# Fitting a minibinder to a NUDT7-like protein

An isoleucine on one of the target's strands lay at the meeting point of the binder's second and third helices. The target was peroxisomal coenzyme A diphosphatase NUDT7-like isoform X1, from Hyperolius riggenbachi, and its partner was a 72-residue minibinder. Every structure and binding outcome here was computed, and none was measured.

The target sequence: MSVMTTAGAQAEDQQSLRKKLKTLMSRYNVGSRFANIPLQKASILLPVVIKEGRLHTILTVRSMKLSVMPGQVCFPGGRQDPGDQDYVETALRESREEIGLCPNQVEVIGNFVPCISMPPAVYVVTPVVGIVEDTFQPTSNPKEVTDVLCIPLEFFLSRDHCTVVVCMSEQ

The starting binder: MLVLDRKFFARLLGLDYSDRIPEYVRKVYNKLKKNGSTLTKEEAVEFFKEVIYVEDDDEEAEQKIEDTLDSL

Modelled complex:
Amino acid sequence: MSVMTTAGAQAEDQQSLRKKLKTLMSRYNVGSRFANIPLQKASILLPVVIKEGRLHTILTVRSMKLSVMPGQVCFPGGRQDPGDQDYVETALRESREEIGLCPNQVEVIGNFVPCISMPPAVYVVTPVVGIVEDTFQPTSNPKEVTDVLCIPLEFFLSRDHCTVVVCMSEQ
Amino acid sequence: MLVLDRKFFARLLGLDYSDRIPEYVRKVYNKLKKNGSTLTKEEAVEFFKEVIYVEDDDEEAEQKIEDTLDSL
Repeated sequence: MSVMTTAGAQAEDQQSLRKKLKTLMSRYNVGSRFANIPLQKASILLPVVIKEGRLHTILTVRSMKLSVMPGQVCFPGGRQDPGDQDYVETALRESREEIGLCPNQVEVIGNFVPCISMPPAVYVVTPVVGIVEDTFQPTSNPKEVTDVLCIPLEFFLSRDHCTVVVCMSEQ
Repeated sequence: MLVLDRKFFARLLGLDYSDRIPEYVRKVYNKLKKNGSTLTKEEAVEFFKEVIYVEDDDEEAEQKIEDTLDSL
């Protein structure tokens, strides 16, 4: 399963890449298989920004003032609140709070199989994939985020680069 | 060329636990049991293969999961 991108003289238009991403995500529908796992629930957003025919993602650098994993590189996200209707609402609410992403600036196209975050707490974390408008300008929340990074996905093909961690806020 | 497969996403999400599978399985399984999980050993093997994003042909990762669960 793959999505191919090109750069330079033949930039693939955004509509074509968007369609390819949606087709890819249709293969990952897990339904409710993980709904009954007796662990706390969380979500992250896996933002995809299409710039000049290339796929990028958006990451946060956690504030040094946070008690959990200060300074770590994470996707936007957090713990499910009682008012969230589902894991998608959790991901979008946390993204708005952390980087100022409004829900109308992102099209959710699916999610991956949940993963389990490791200490300090153990959460079932649902990665929600969303295509973010290329005009989005992050507004970091200094209480939670020191910096916001926009990184080409090709960056993560190299073993010499740092690993993104799945981090959840403590209560 | 960028290939978006399970291995790529496991790496992107920081789920490369190859050297930490026993620690991961032990901690998570113990937490599940404390919280009332009724997973059988066989169900737990399949659960961990999914949430660690283990490839279907990665027999070493699967064996590490099984061995850890047997020791619990």

That isoleucine was target Ile116. Nearby, binder helices 2 and 3 also met the target loop from Arg33 to Leu39, while helix 1 covered a hydrophobic patch that included target Phe75, Phe112 and Phe156. Each design was made from the best one so far, the parent sequence, and compared with it. Residues belong to the binder unless marked as the target's.

## Phe47 to Ser

Applied to this binder, Phe47 to Ser was predicted to be highly detrimental to binding. From helix 3, the ring had rested against target Phe34, Ile37 and Ile116. With serine, the binder could not be placed confidently, probably because a small polar group could not fill that greasy space.

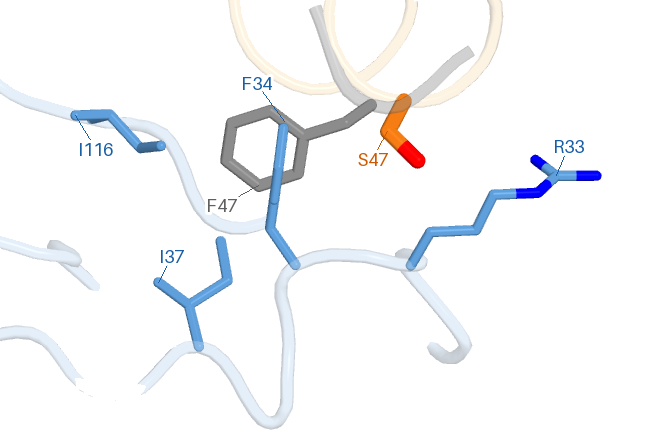
Phe47 to Ser, with the old side chain gray, the new one orange, and target Arg33, Phe34, Ile37 and Ile116 blue. Here and below, any dashes link polar atoms that lie close in one sampled model; some don't hold up in repeat predictions, and the text doesn't count them.

## Ala44 to Leu and Val51 to Ser

For the design with Ala44 to Leu and Val51 to Ser, expected binding was weaker than the parent sequence's. In helix 3, position 44 made no steady target contact either way. Position 51 kept target Phe34 but let go of target Ile116, whose backbone also lost its hydrogen bond from Tyr24. Those losses plausibly outweighed a new contact between Leu13 and target Val166.

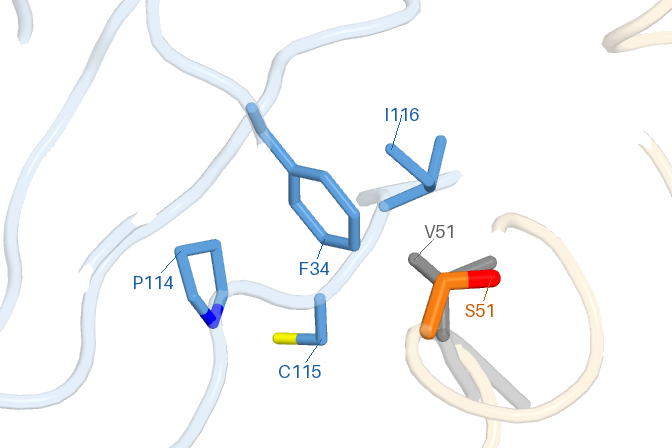
Val51 to Ser beside target Phe34, Pro114, Cys115 and Ile116.

## Tyr24 to Lys

With Tyr24 to Lys, the design ranked far below the parent sequence in predicted binding. This helix 2 tyrosine had lain against target Ile116 and Met118 and hydrogen-bonded to the former's backbone. Lysine left no reliable pose, which suggested that a positive charge suited this nonpolar surface poorly.

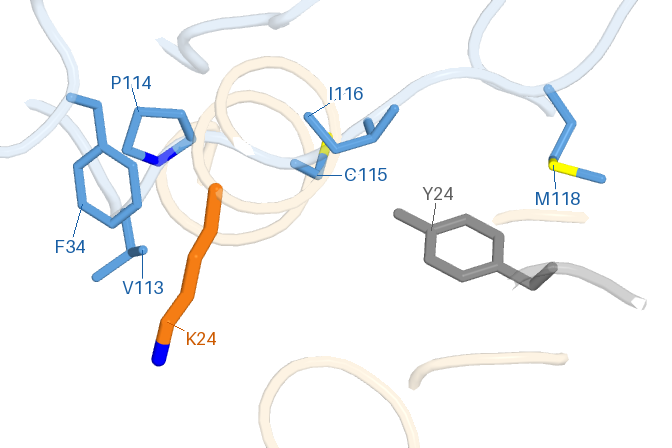
Tyr24 to Lys, laid onto the parent pose, near target Ile116 and Met118.

## Arg20 to Glu and Asn35 to Ile

Following Arg20 to Glu and Asn35 to Ile, the binder was predicted to bind far more weakly. Arg20, in a loop, had only grazed target Met118, whereas Asn35 in helix 2 had hydrogen-bonded to the backbone of target Pro38. An isoleucine side chain cannot make that bond, but with paired edits and an uncertain pose, the cause stayed open.

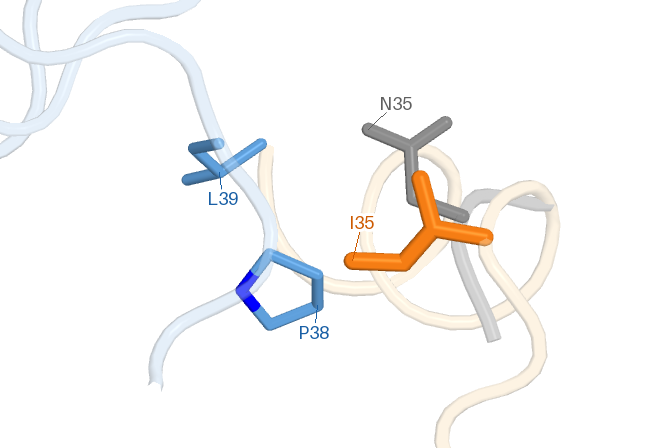
Asn35 to Ile, laid onto the parent pose, beside target Pro38 and Leu39.

## Arg11 to Asp and Phe47 to Ile

Modelled binding strength with Arg11 to Asp and Phe47 to Ile seemed much lower than for the parent sequence, and no dependable pose emerged. Arg11 in helix 1 had brushed target Phe156, Leu157 and Arg159. Removing the Phe47 ring from beside target Phe34 may again have hurt, though the charge reversal could have contributed.

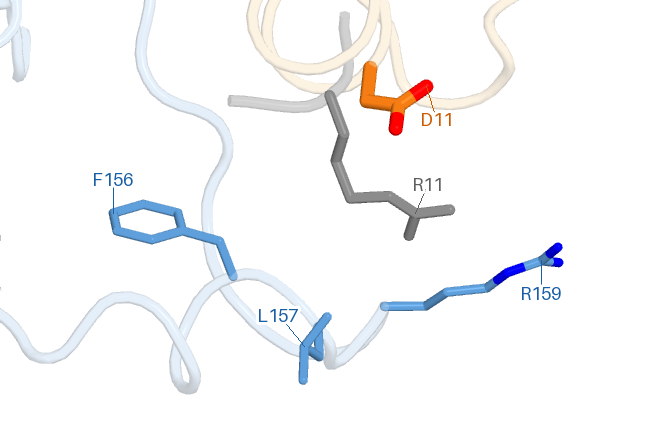
Arg11 to Asp, overlaid on the parent pose, near target Phe156, Leu157 and Arg159.

## Val3 to Ala and Leu32 to Tyr

Applied to the parent sequence, Val3 to Ala with Leu32 to Tyr strongly disfavored predicted binding. Val3, in the opening loop, had scarcely reached target Met1 and Ser2, while Leu32 in helix 2 had nestled against target Pro38 and Leu39. The new pose was uncertain, but tyrosine may have been too bulky there.

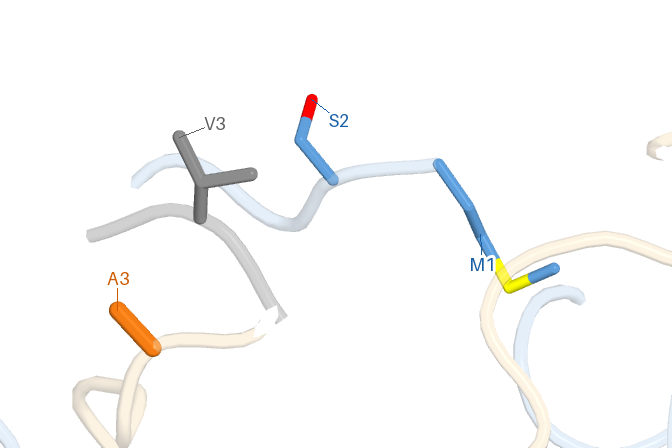
Val3 to Ala, overlaid on the parent pose, near target Met1 and Ser2.

## Leu15 to Arg

Leu15 to Arg was predicted to be neutral for binding. This loop position kept its contact with target Cys115 and added target Val166, so arginine's long hydrocarbon stem presumably stood in for leucine. The edit was not kept, and the starting binder remained the parent sequence.

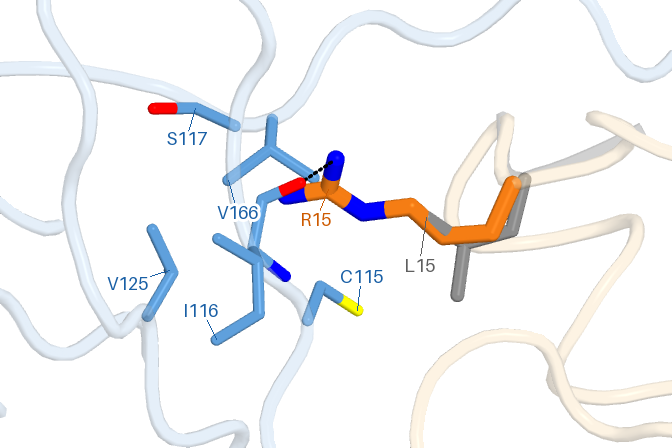
Leu15 to Arg with target Cys115, Val125 and Val166.

## Leu4 to His and Leu32 to Trp

For Leu4 to His with Leu32 to Trp, binding was expected to be weaker than the parent sequence's. Leu4 in the opening loop had leaned on target Leu24, and Leu32 on target Pro38 and Leu39. Added polarity at the first site or bulk at the second could have hurt, but there was no trustworthy pose to consult.

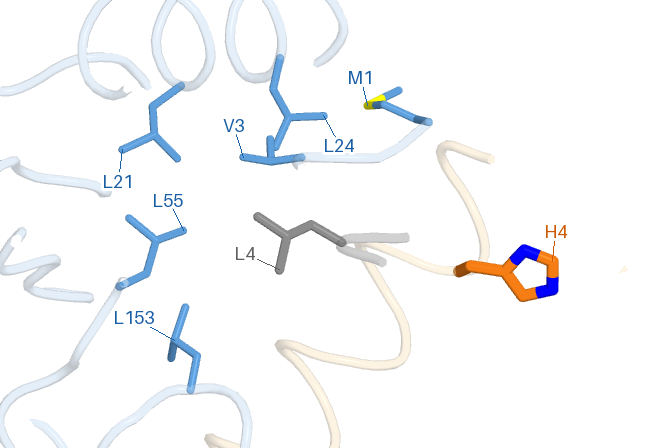
Leu4 to His, placed on the parent pose, near target Leu21, Leu24 and Leu55.

## Val28 to Trp and Phe47 to Trp

With Val28 to Trp and Phe47 to Trp, predicted binding fell below that of the parent sequence. In helix 2, Trp28 kept target Ile116, added target Leu39, Val122, Tyr123 and Val124, and hydrogen-bonded to the backbone of target Ser117. Trp47 traded target Ile116 for Leu39. The backbone of target Ile116 gained a hydrogen bond with Val51 but lost the one from Tyr24. Perhaps the large rings disturbed the fit, since broader contact brought no benefit.

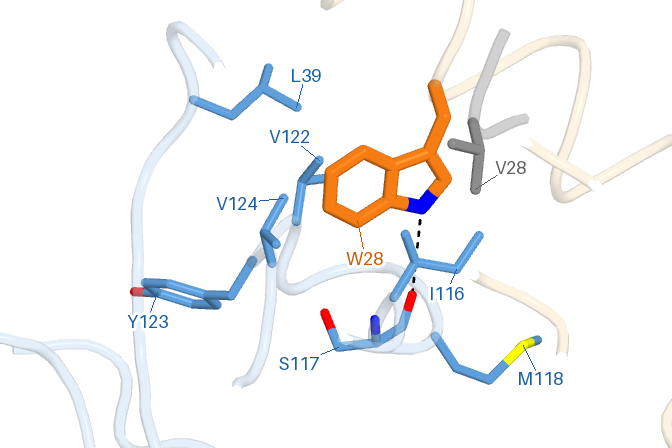
Val28 to Trp among target Leu39, Ile116, Ser117 and Val122.

## Leu32 to Phe

Following Leu32 to Phe, the binder was predicted to bind far more weakly, and its placement became uncertain. This edit stood alone, so position 32 was responsible. Together with the tyrosine and tryptophan designs, it suggested that target Pro38 and Leu39 accommodated leucine better than an aromatic ring.

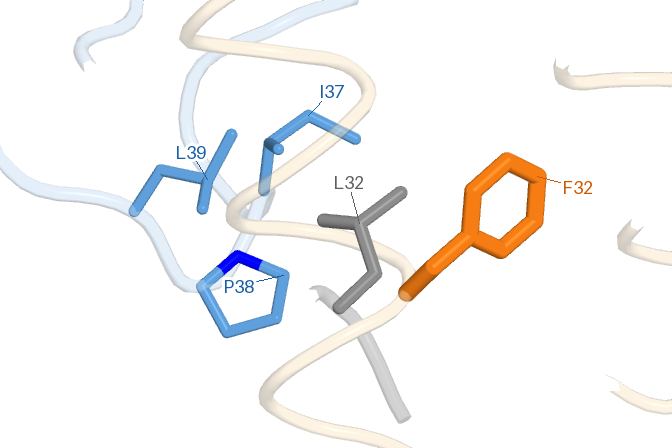
Leu32 to Phe, placed on the parent pose, beside target Ile37, Pro38 and Leu39.

## Val3 to Asn and Lys31 to Glu

Computed binding strength with Val3 to Asn and Lys31 to Glu seemed higher than for the parent sequence. Asn3 had no steady target contact, and position 31 in helix 2 shifted from target Val122 to Leu39. Elsewhere, Leu12 gained target Leu153 and Phe47 lost target Ile116. These contacts did not clearly explain the gain, and neither edit could take sole credit. Both were carried forward.

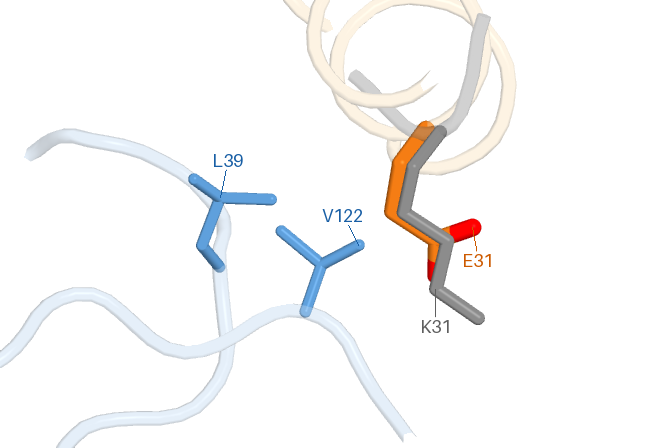
Lys31 to Glu with target Leu39 and Val122.

## Asp5 to Glu and Ser37 to Thr

Applied to the new parent sequence, Asp5 to Glu with Ser37 to Thr disfavored modelled binding. Both sat in loops. Position 5 skimmed target Tyr28 before and after, while position 37 loosened its contact with target Pro38. Threonine's extra methyl group may have prevented a close approach.

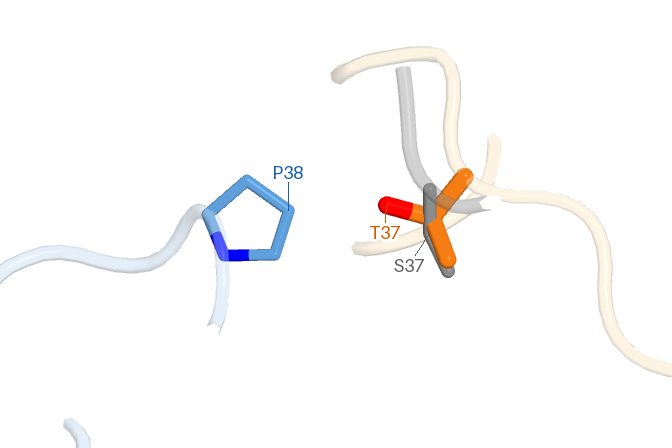
Ser37 to Thr beside target Pro38.

## Leu4 to Met and Leu32 to Arg

Together, Leu4 to Met and Leu32 to Arg were predicted to be very detrimental to binding, and gave no convincing pose. Methionine was a mild substitution beside target Leu24. The likelier culprit was a long, charged arginine against nonpolar target Pro38 and Leu39, although the pairing left that unproven.

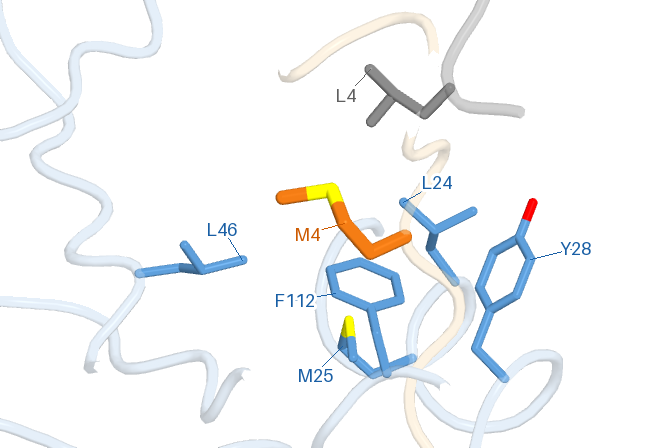
Leu4 to Met, laid onto the parent pose, near target Leu24, Met25 and Tyr28.

## Met1 to Glu and Tyr24 to Val

For the design with Met1 to Glu and Tyr24 to Val, expected binding was stronger than the parent sequence's. Position 1 made no steady target contact in either form. Val24 kept target Met118 but gave up the tyrosine's packing and hydrogen bond with target Ile116. Val28 gained target Val122 and Tyr53 gained target Phe112, while Leu13 lost target Pro127 and Val51 lost target Phe34.

Both edits were kept, their separate shares unknown. Tyrosine was evidently dispensable here, so lysine's earlier trouble may have come more from its charge than from the missing bond.

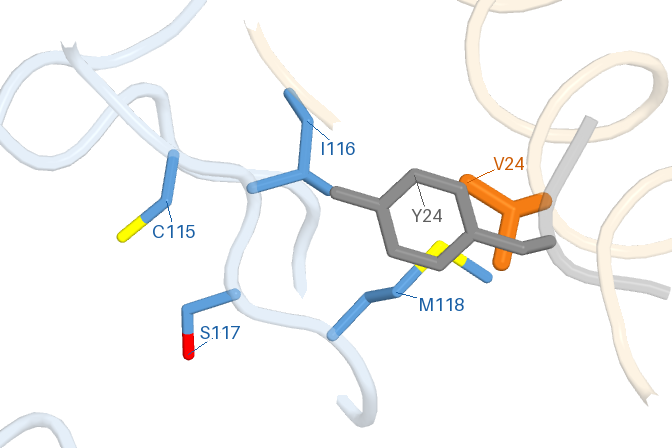
Tyr24 to Val beside the target stretch from Cys115 to Met118.

## Val24 to Thr and Tyr53 to Phe

With Val24 to Thr and Tyr53 to Phe, the design ranked below the parent sequence in predicted binding. Thr24 still touched target Met118. In the loop after helix 3, Phe53 still met target Phe112, Val113 and Cys115, but the hydrogen bond to the backbone of target Val113 vanished along with the hydroxyl. That loss was a plausible cause, as was added polarity at position 24.

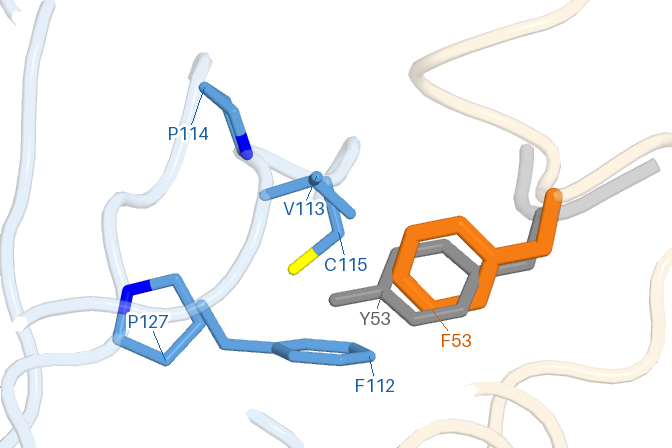
Tyr53 to Phe with target Phe112, Val113 and Cys115.

## Glu1 to Pro and Val51 to Lys

Following Glu1 to Pro and Val51 to Lys, the binder was expected to bind more weakly. Position 1 still had no steady partner. Lys51 kept target Pro114 and Ile116 and formed a backbone hydrogen bond with the latter, but lost target Cys115. Tyr17 moved its hydrogen bond from the backbone of target Ile116 to that of target Met118. As with serine, a polar side chain seemed ill suited to position 51.

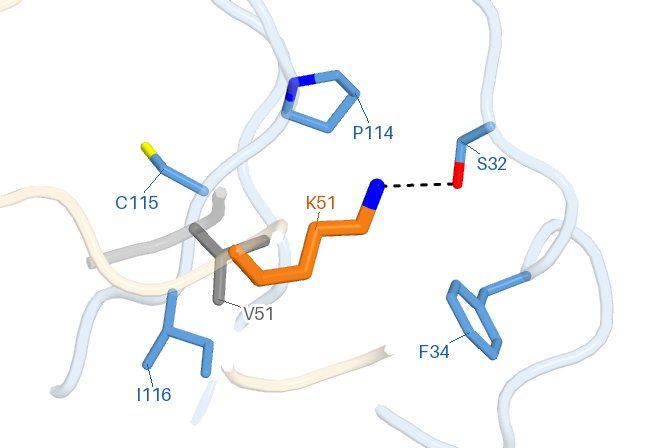
Val51 to Lys near target Phe34, Pro114, Cys115 and Ile116.

## Phe9 to Gln

Predicted binding strength with Phe9 to Gln seemed higher than for the parent sequence, and the edit was kept. This helix 1 position retained target Phe112 and released target Leu46. In the opening loop, Leu2 exchanged target Glu154 for Leu55, Asn3 hydrogen-bonded to target Tyr28, and Leu4 gained target Met25. Although Tyr53 lost target Phe112, removing the Phe9 ring may have let the opening loop settle closer.

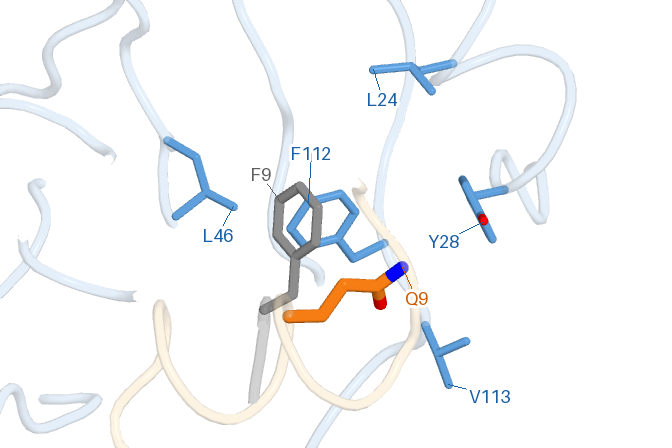
Phe9 to Gln among target Leu24, Tyr28, Leu46 and Phe112.

## Met1 to Glu, Val3 to Asn, Phe9 to Gln, Tyr24 to Val and Lys31 to Glu

The best design combined these edits and was predicted to bind far better than the starting binder, with a confidently modelled interface.

Its sequence: ELNLDRKFQARLLGLDYSDRIPEVVRKVYNELKKNGSTLTKEEAVEFFKEVIYVEDDDEEAEQKIEDTLDSL

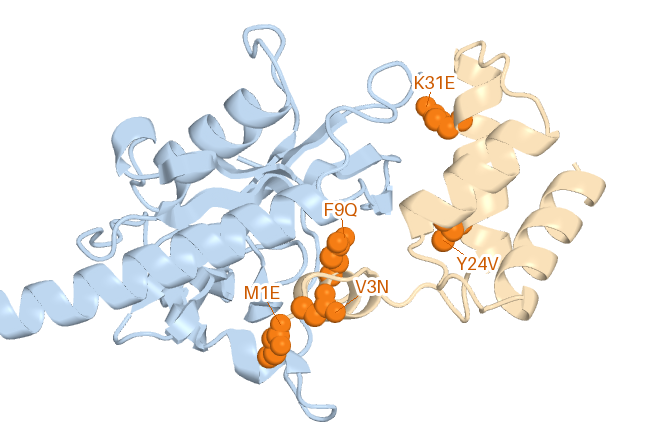
The whole final complex, with the target pale blue, the binder pale orange and side chains that differ from the start as orange spheres.

So what did this target want? The predictions favored hydrophobic side chains of closely matched size. The clearest cases were Leu32 against target Pro38 and Leu39, and Phe47 against target Phe34 and Ile37. Paired edits also pointed to compact valines at positions 24, 28 and 51, around target Ile116 and Met118. Phe8, Leu12 and Leu13 covered the patch containing target Leu46, Phe75 and Phe156, though they were never varied.

The favored design also hydrogen-bonded to the target backbone, with Asn35 reaching target Pro38, Tyr53 target Val113, and Tyr17 and Val51 target Ile116. Glutamine was preferred to phenylalanine at position 9, and position 15 tolerated arginine.

The predictions argued against an aromatic ring at position 32, serine at 47 and lysine at 24. With less certainty, because the edits came in pairs, they also discouraged arginine at 32, polar residues at 51, tryptophans at 28 and 47, and removing the hydrogen-bonding groups at 35 and 53.